# Designing a minibinder for response regulator rcp1

How can a binder cover an oily patch while also satisfying the acidic and basic side chains around it? That is the problem posed by this site on response regulator rcp1 from Rripellula amarantea's genus-mate-free sequence below.

Target sequence (Rubripirellula amarantea): MHPEQANLEKPIRCVMLVDDDSTDNFLHTRLLNRSGIVDEILVFEDAEAALDYLRAPVKQVDLICLDINMPRMTGLEFVNEFEGFWDPSQKKPLIVILTTSVEPSAIELTKKVPRLVAAEPKPLRLQLIETISKKYFRSDEIV

Starting 94-residue minibinder: GAEELIKQFKAKLPKVKILAGILEFVIKAKKKAGVLSKKQFKKYMDKYNKYKMVYESLDEILSNNDLKDPKEMVAIAKSLIKEIKKMIKEVKAQ

This is the structural model for those sequences.
């Protein structure tokens, strides 16, 4: 019997959700699991804990879905901190901002930060994940 | 263990649905009474629609007998009850 985690048909191996709202994380986890596009999902309700993980990751994170409105640290602050410590010898995760209301400042940020590929309203949509998968993660890539 | 958690989940889900119905009713009543701005109404209905999406997902899990993590299901249901009660109080205060 072959391991399901090694399925070459799942182009995104690891998604990190960074969102202090457990009900958002529940909905997004269900969407990602049902998509068939994502192998593993890491969930962080605390932005500092997510950043600490990213400094010494046990698993390589391919995509970060980031809530911009979190207590103690906004999504903008998260992106700035992440950009400041990321080791360029490592493959850098892509970032999607998810928010209840997409402000022009979030859209402008996507133009200035190369790995920040979208700013979208909640809830996360299957079409967005499909688009990101096709544009940045090829299903025929062999591990 | 798991049997007790499944029993708790089955007990909490109808309560979530009842509270969500009350929230929807209160939001719409306040809108009809003219006390909610267009922006406030959208804000509250977006919250209600999120809660509905969550409990419909829980209902689907129960209906499909797909209770892989009953501890998580109970936790989500508890969170919904707390959040919906808080939102009902907020809307009534408008």
């Amino acid at each position: 019997m072959h391991p399901e985690q090694a399925n070459l048909e799942k182009p995104i191996r690891c998604v990190m959700l960074v969102d202090d709202d457990s009900t958002d994380n529940f909905l997004h986890t269900r969407l990602l699991n049902r998509s068939g596009i994502v192998d593993e999902i890491l969930v962080f309700e605390d932005a500092e804990a997510a950043l600490d993980y990213l400094r010494a990751p046990v698993k390589q994170v391919d995509l970060i879905c980031l809530d911009i409105n979190m207590p103690r640290m906004t999504g903008l602050e998260f992106v700035n901190e992440f950009e400041g410590f990321w080791d360029p010898s490592q493959k850098k995760p892509l970032i999607v901002i998810l928010t209840t209301s997409v402000e022009p400042s979030a859209i402008e940020l996507t133009k200035k930060v190369p790995r920040l590929v979208a700013a979208e309203p909640k809830p996360l949509r299957l079409q967005l994940i499909e688009t990101i998968s096709k544009k940045y993660f090829r299903s025929d890539e062999i591990v | 263990g798991a049997e007790e958690l499944i029993k708790q989940f089955k007990a909490k889900l109808p309560k979530v649905k009842i509270l969500a119905g009350i929230l929807e009713f209160v939001i719409k009543a306040k809108k009809k009474a003219g006390v909610l701005s267009k922006k406030q109404f959208k804000k509250y209905m977006d919250k209600y629609n999120k809660y509905k999406m969550v409990y419909e997902s829980l209902d689907e899990i129960l209906s499909n007998n797909d209770l892989k993590d009953p501890k998580e299901m109970v936790a989500i249901a508890k969170s919904l009850i707390k959040e919906i009660k808080k939102m009902i109080k907020e809307v009534k205060a408008q």

The target's F26, L27 and P123 offer nonpolar surface, with acidic D21 and D24 to one side and basic R30 and R34 to the other. The binder meets them with its second and third helices. All structures here are computed, and every outcome is a prediction drawn from them rather than a measurement. Each variant makes its swaps in the current lead, the best binder so far.

## V54D

Problem: Binder V54, in helix 2, rests against the target's F26 and L27. What does aspartate do here?

Solution: The modelled interaction gets much weaker, and no reliable pose emerges. Burying a charge against nonpolar side chains is the likely cost.

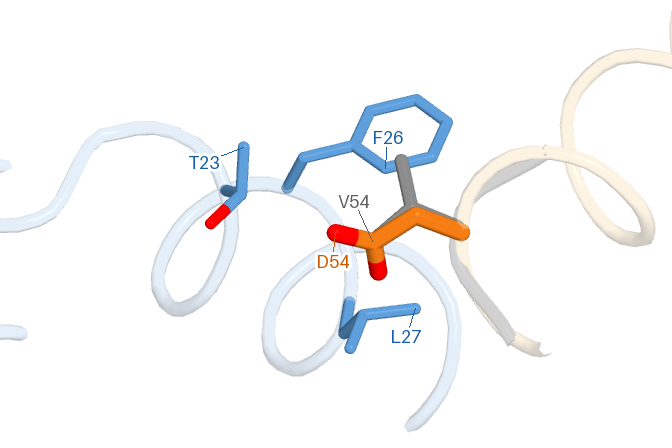
V54D is overlaid on the earlier pose near target T23, F26 and L27, with the old side chain gray, the new one orange and target residues blue. These views use one predicted model apiece and draw its polar contacts as dashes; only those that persist from model to model count as bonds in the text.

## L58M+E72F+L80Y

Problem: Binder L58 touches target F26, which E72 only grazes, while L80 meets target T23. How do methionine and two aromatics fare?

Solution: They give a far weaker modelled interaction with no dependable pose. Crowding is plausible, but the cause is not isolated.

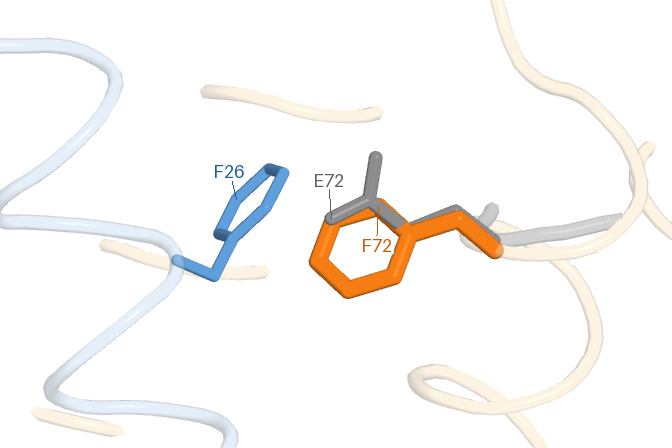
E72F is laid onto the earlier pose beside target F26.

## K50S+E60Y+E83H

Problem: Binder K50 forms salt bridges with target D21 and D24 and hydrogen-bonds to T23. Binder E60 pairs with target R30 and R34, and E83 sits near the target's like-charged D21. What if all three change?

Solution: The modelled interaction weakens sharply, leaving the binder's placement uncertain. Removing salt bridges on both flanks probably contributes.

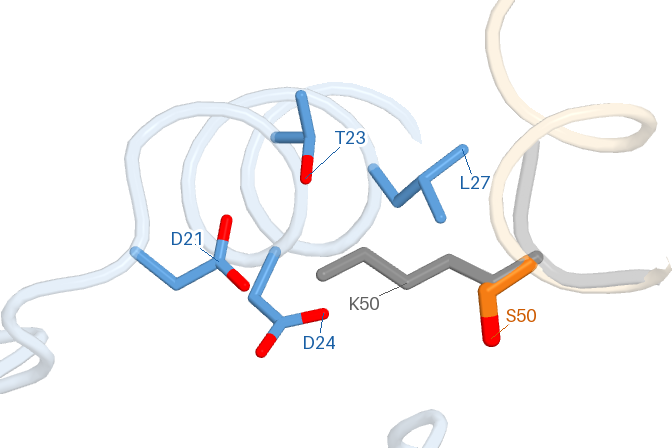
K50S is superimposed on the earlier pose with target D21, T23, D24 and L27.

## E72F

Problem: Binder E72, in helix 3, hardly reaches target F26. What does phenylalanine do alone?

Solution: It weakens the modelled interaction. The new ring does lie against F26, so added contact seems insufficient, perhaps because this edge position prefers some polarity.

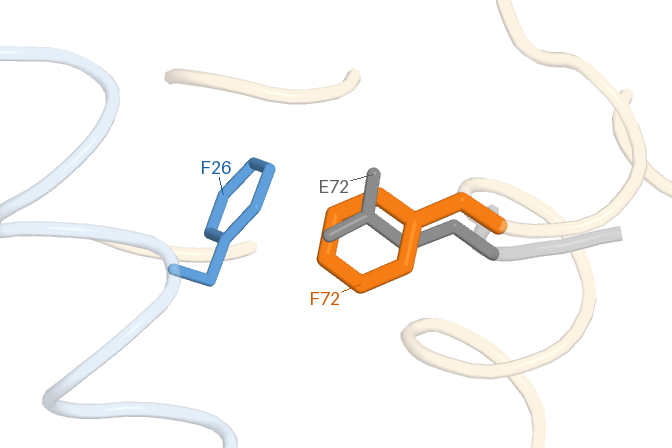
E72F appears beside target F26.

## V54T

Problem: Binder V54 contacts target F26 and L27. What happens with threonine, similar in shape but bearing a hydroxyl?

Solution: The modelled interaction gets weaker. The pose shifts, and T54 keeps only L27. Binder D66 gains bonds to target R30, but K50 loses its hydrogen bond to target T23 and M53 leaves target L27. As with aspartate, polarity seems unwelcome here.

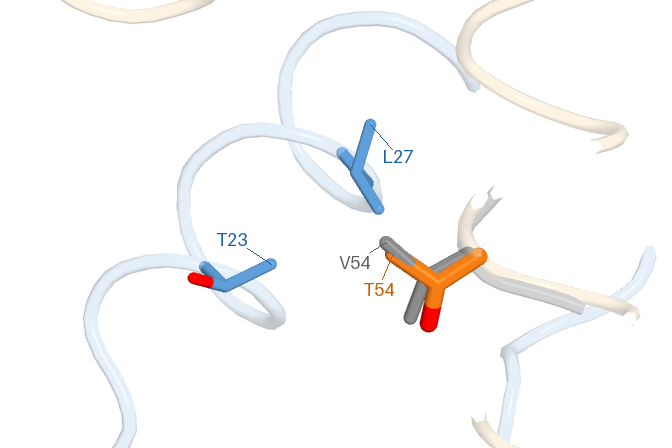
V54T is shown near target T23 and L27, with the old binder laid onto the new pose.

## M53I

Problem: Binder M53, in helix 2, spans target L27 and P123. How does isoleucine compare?

Solution: A weaker modelled interaction results. I53 retains L27 but loses P123, probably because the branched side chain lacks methionine's reach.

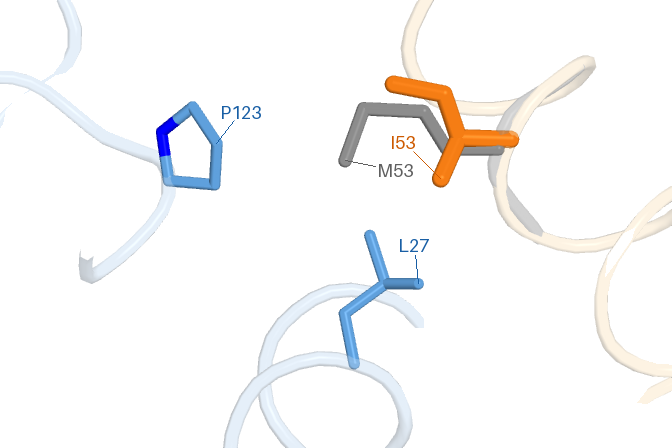
M53I is drawn with target L27 and P123.

## K50V+E60R+E83N

Problem: Binder K50 bonds to target D21, T23 and D24, E60 pairs with target R30 and R34, and E83 lies near target D21. What follows from removing two charges and reversing another?

Solution: The modelled interaction comes out weaker. V50 touches target P123, N83 hydrogen-bonds to target D21, and binder K47 takes over the aspartate salt bridges. However, R60 finds no steady partner, and binder S57 and I61 lose target F26. Repulsion from the target's arginines may outweigh the gains.

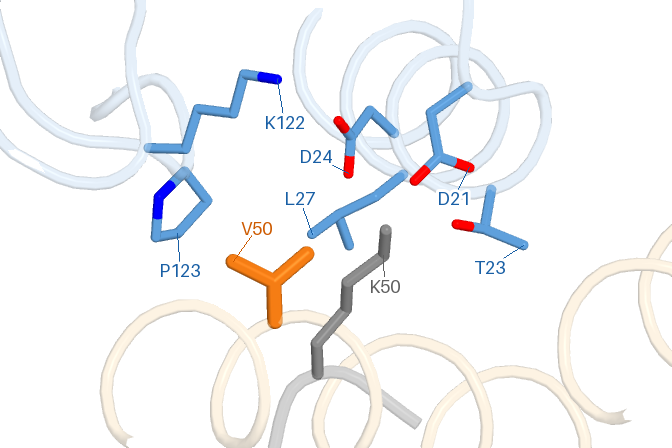
K50V is shown among target D21, T23, D24, L27, K122 and P123.

## I76P

Problem: Binder I76 leans on target S22 and F26. What does proline change?

Solution: It makes the modelled interaction weaker. P76 keeps F26 but loses S22, and, lacking a backbone NH, may also strain helix 3.

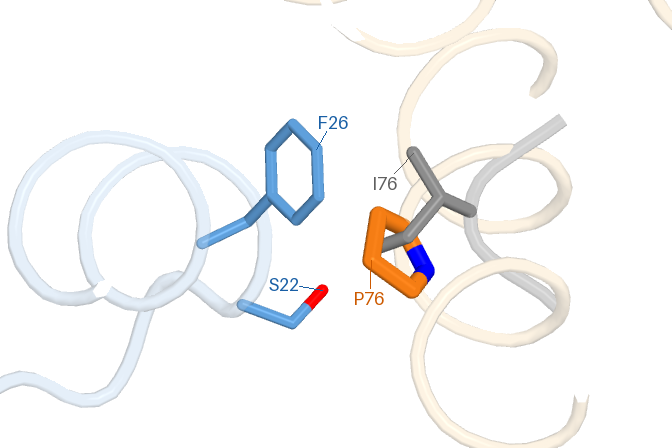
I76P appears with target S22 and F26.

## S57T+E60K+I76V

Problem: Binder S57 touches target F26 and R30, E60 bridges to target R30 and R34, and I76 meets target S22 and F26. How do two conservative swaps and a charge reversal combine?

Solution: The modelled interaction becomes much weaker, without a trustworthy pose. Lysine facing the target's arginines is a likely culprit, though the other swaps may contribute.

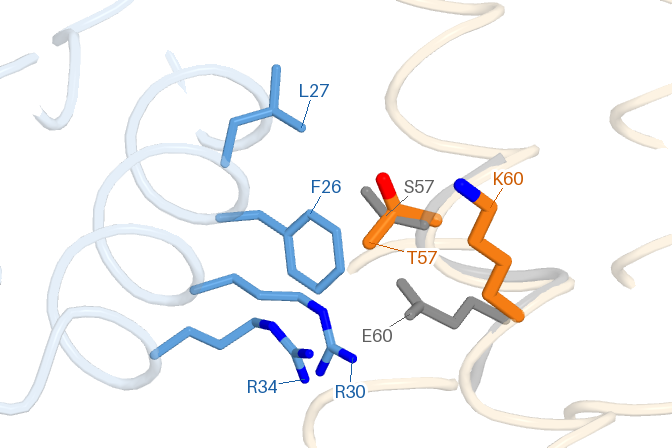
S57T+E60K is shown near target F26, L27, R30 and R34.

## I61M

Problem: Binder I61, in helix 2, sits against target F26 and R30. What does methionine do?

Solution: The modelled interaction holds about steady. M61 touches the same residues, suggesting that either nonpolar shape fits. The starting design remains the current lead.

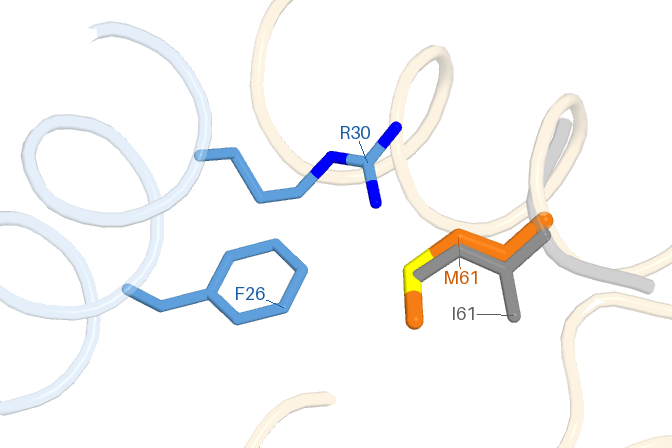
I61M is drawn beside target F26 and R30.

## S79M

Problem: Binder S79, in helix 3, only skims target S22 and T23. What comes of a longer, nonpolar side chain?

Solution: The modelled interaction weakens. M79 settles against both residues and binder V54 gains target T23, so the contacts do not explain the decline.

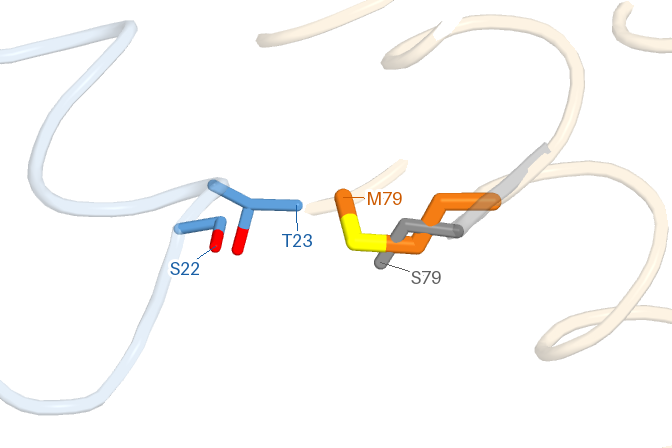
S79M appears next to target S22 and T23.

## I61Y+L62G+S79R

Problem: Binder I61 contacts target F26 and R30, L62 has no lasting target contact, and S79 brushes target S22 and T23. What do two larger residues and a glycine bring?

Solution: Far weaker is the verdict on the modelled interaction, and the pose is unresolved. Glycine may loosen helix 2, or the added bulk may crowd the interface.

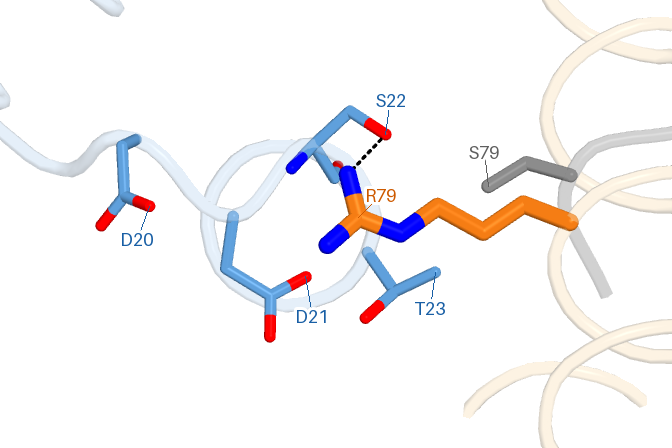
S79R is shown with target D20, D21, S22 and T23.

## E72Y

Problem: Binder E72 makes only glancing contact with target F26. How does tyrosine fare?

Solution: The modelled interaction gets stronger, and this variant becomes the current lead. Y72 rests on F26, while binder S79 gains a hydrogen bond to target S22. Since phenylalanine also reaches F26, the hydroxyl seems decisive, perhaps by suiting a partly exposed edge.

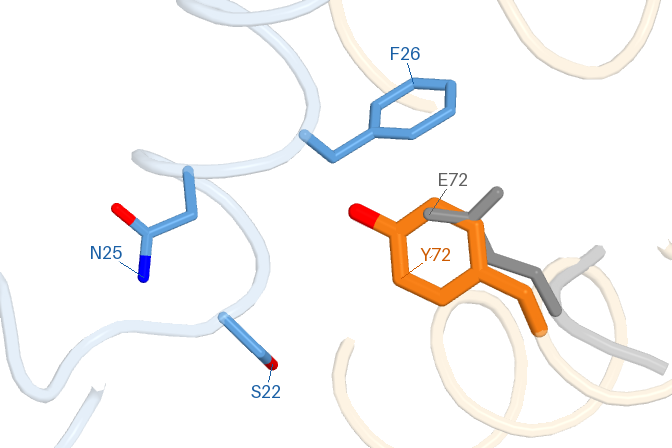
E72Y is drawn with target S22, N25 and F26.

## E60R+M73N+I76S

Problem: Binder E60 pairs with target R30 and R34, M73 touches target F26, and I76 touches target S22 and F26. What about a reversed charge and two polar replacements?

Solution: The modelled interaction weakens greatly, and no convincing pose remains. Charge repulsion and lost nonpolar cover for F26 could both be responsible.

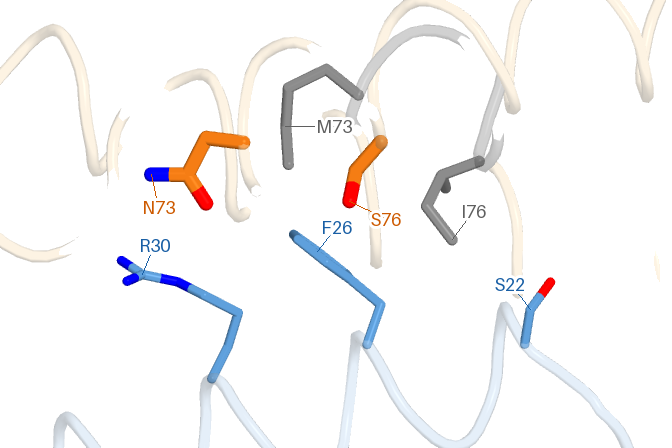
M73N+I76S appears near target S22, F26 and R30.

## E83Q

Problem: Binder E83, in helix 3, lies near target D21 in the starting design but has no steady contact in the current lead. What does its neutral amide counterpart do?

Solution: Glutamine strengthens the modelled interaction, so E83Q joins E72Y in the current lead. Q83 hydrogen-bonds to target D21 and T23, probably because an amide can donate hydrogen bonds where a carboxylate is repelled.

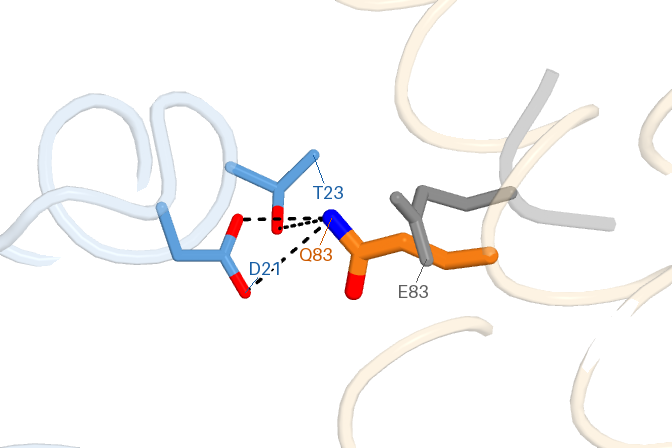
E83Q is shown beside target D21 and T23.

## K50M+S57E+S63N

Problem: Binder K50 bonds to target D21, T23 and D24 and now touches L27. Binder S57 meets target F26 and R30, while S63 has no regular target partner. How do these helix 2 swaps play out?

Solution: A stronger modelled interaction follows, and all three are kept. M50 lies against target D24, L27, K122 and P123. E57 retains serine's contacts and adds salt bridges to target R30 and R34, while N63 stays unengaged. Binder K47 gains a salt bridge to target D21, and S79 loses its bond to target S22. M50 and E57 are plausible contributors, but neither is tested alone.

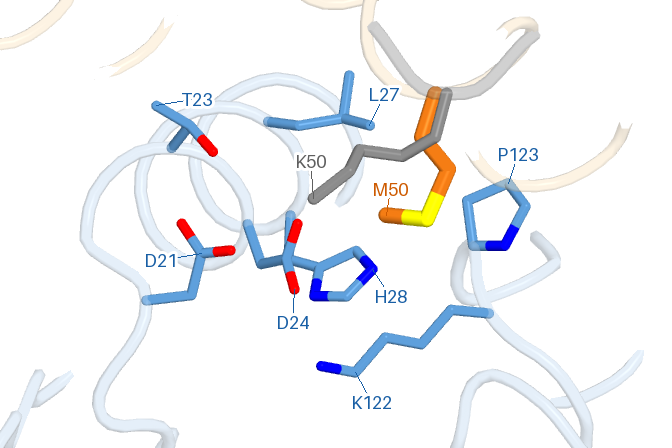
K50M is drawn among target D21, T23, D24, L27, H28, K122 and P123.

## What does this target want from a binder?

The best design carries K50M+S57E+S63N+E72Y+E83Q, and its modelled interaction is much stronger than the starting design's.

Final sequence: GAEELIKQFKAKLPKVKILAGILEFVIKAKKKAGVLSKKQFKKYMDKYNMYKMVYEELDEILNNNDLKDPKYMVAIAKSLIKQIKKMIKEVKAQ

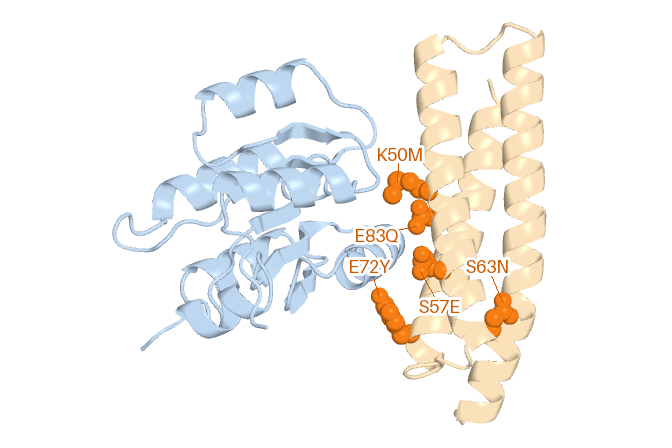
The final complex shows the target in pale blue, the binder in pale orange and the changed side chains as orange spheres.

The predictions favor nonpolar cover for target F26, supplied by binder V54, L58, I61, M73 and I76, with methionine tolerated at 61 and tyrosine preferred to phenylalanine at 72. Long, flexible methionines at binder positions 50 and 53 reach target L27 and P123.

Around that core, they favor complementary polar groups: binder E57 and E60 facing target R30 and R34, binder K47 facing target D21 and D24, and a neutral amide at 83 for target D21 and T23.

They disfavor polarity at binder position 54, isoleucine at 53, proline at 76 and methionine at 79. Positive charge at 60 also looks best avoided, although it appears only alongside other swaps.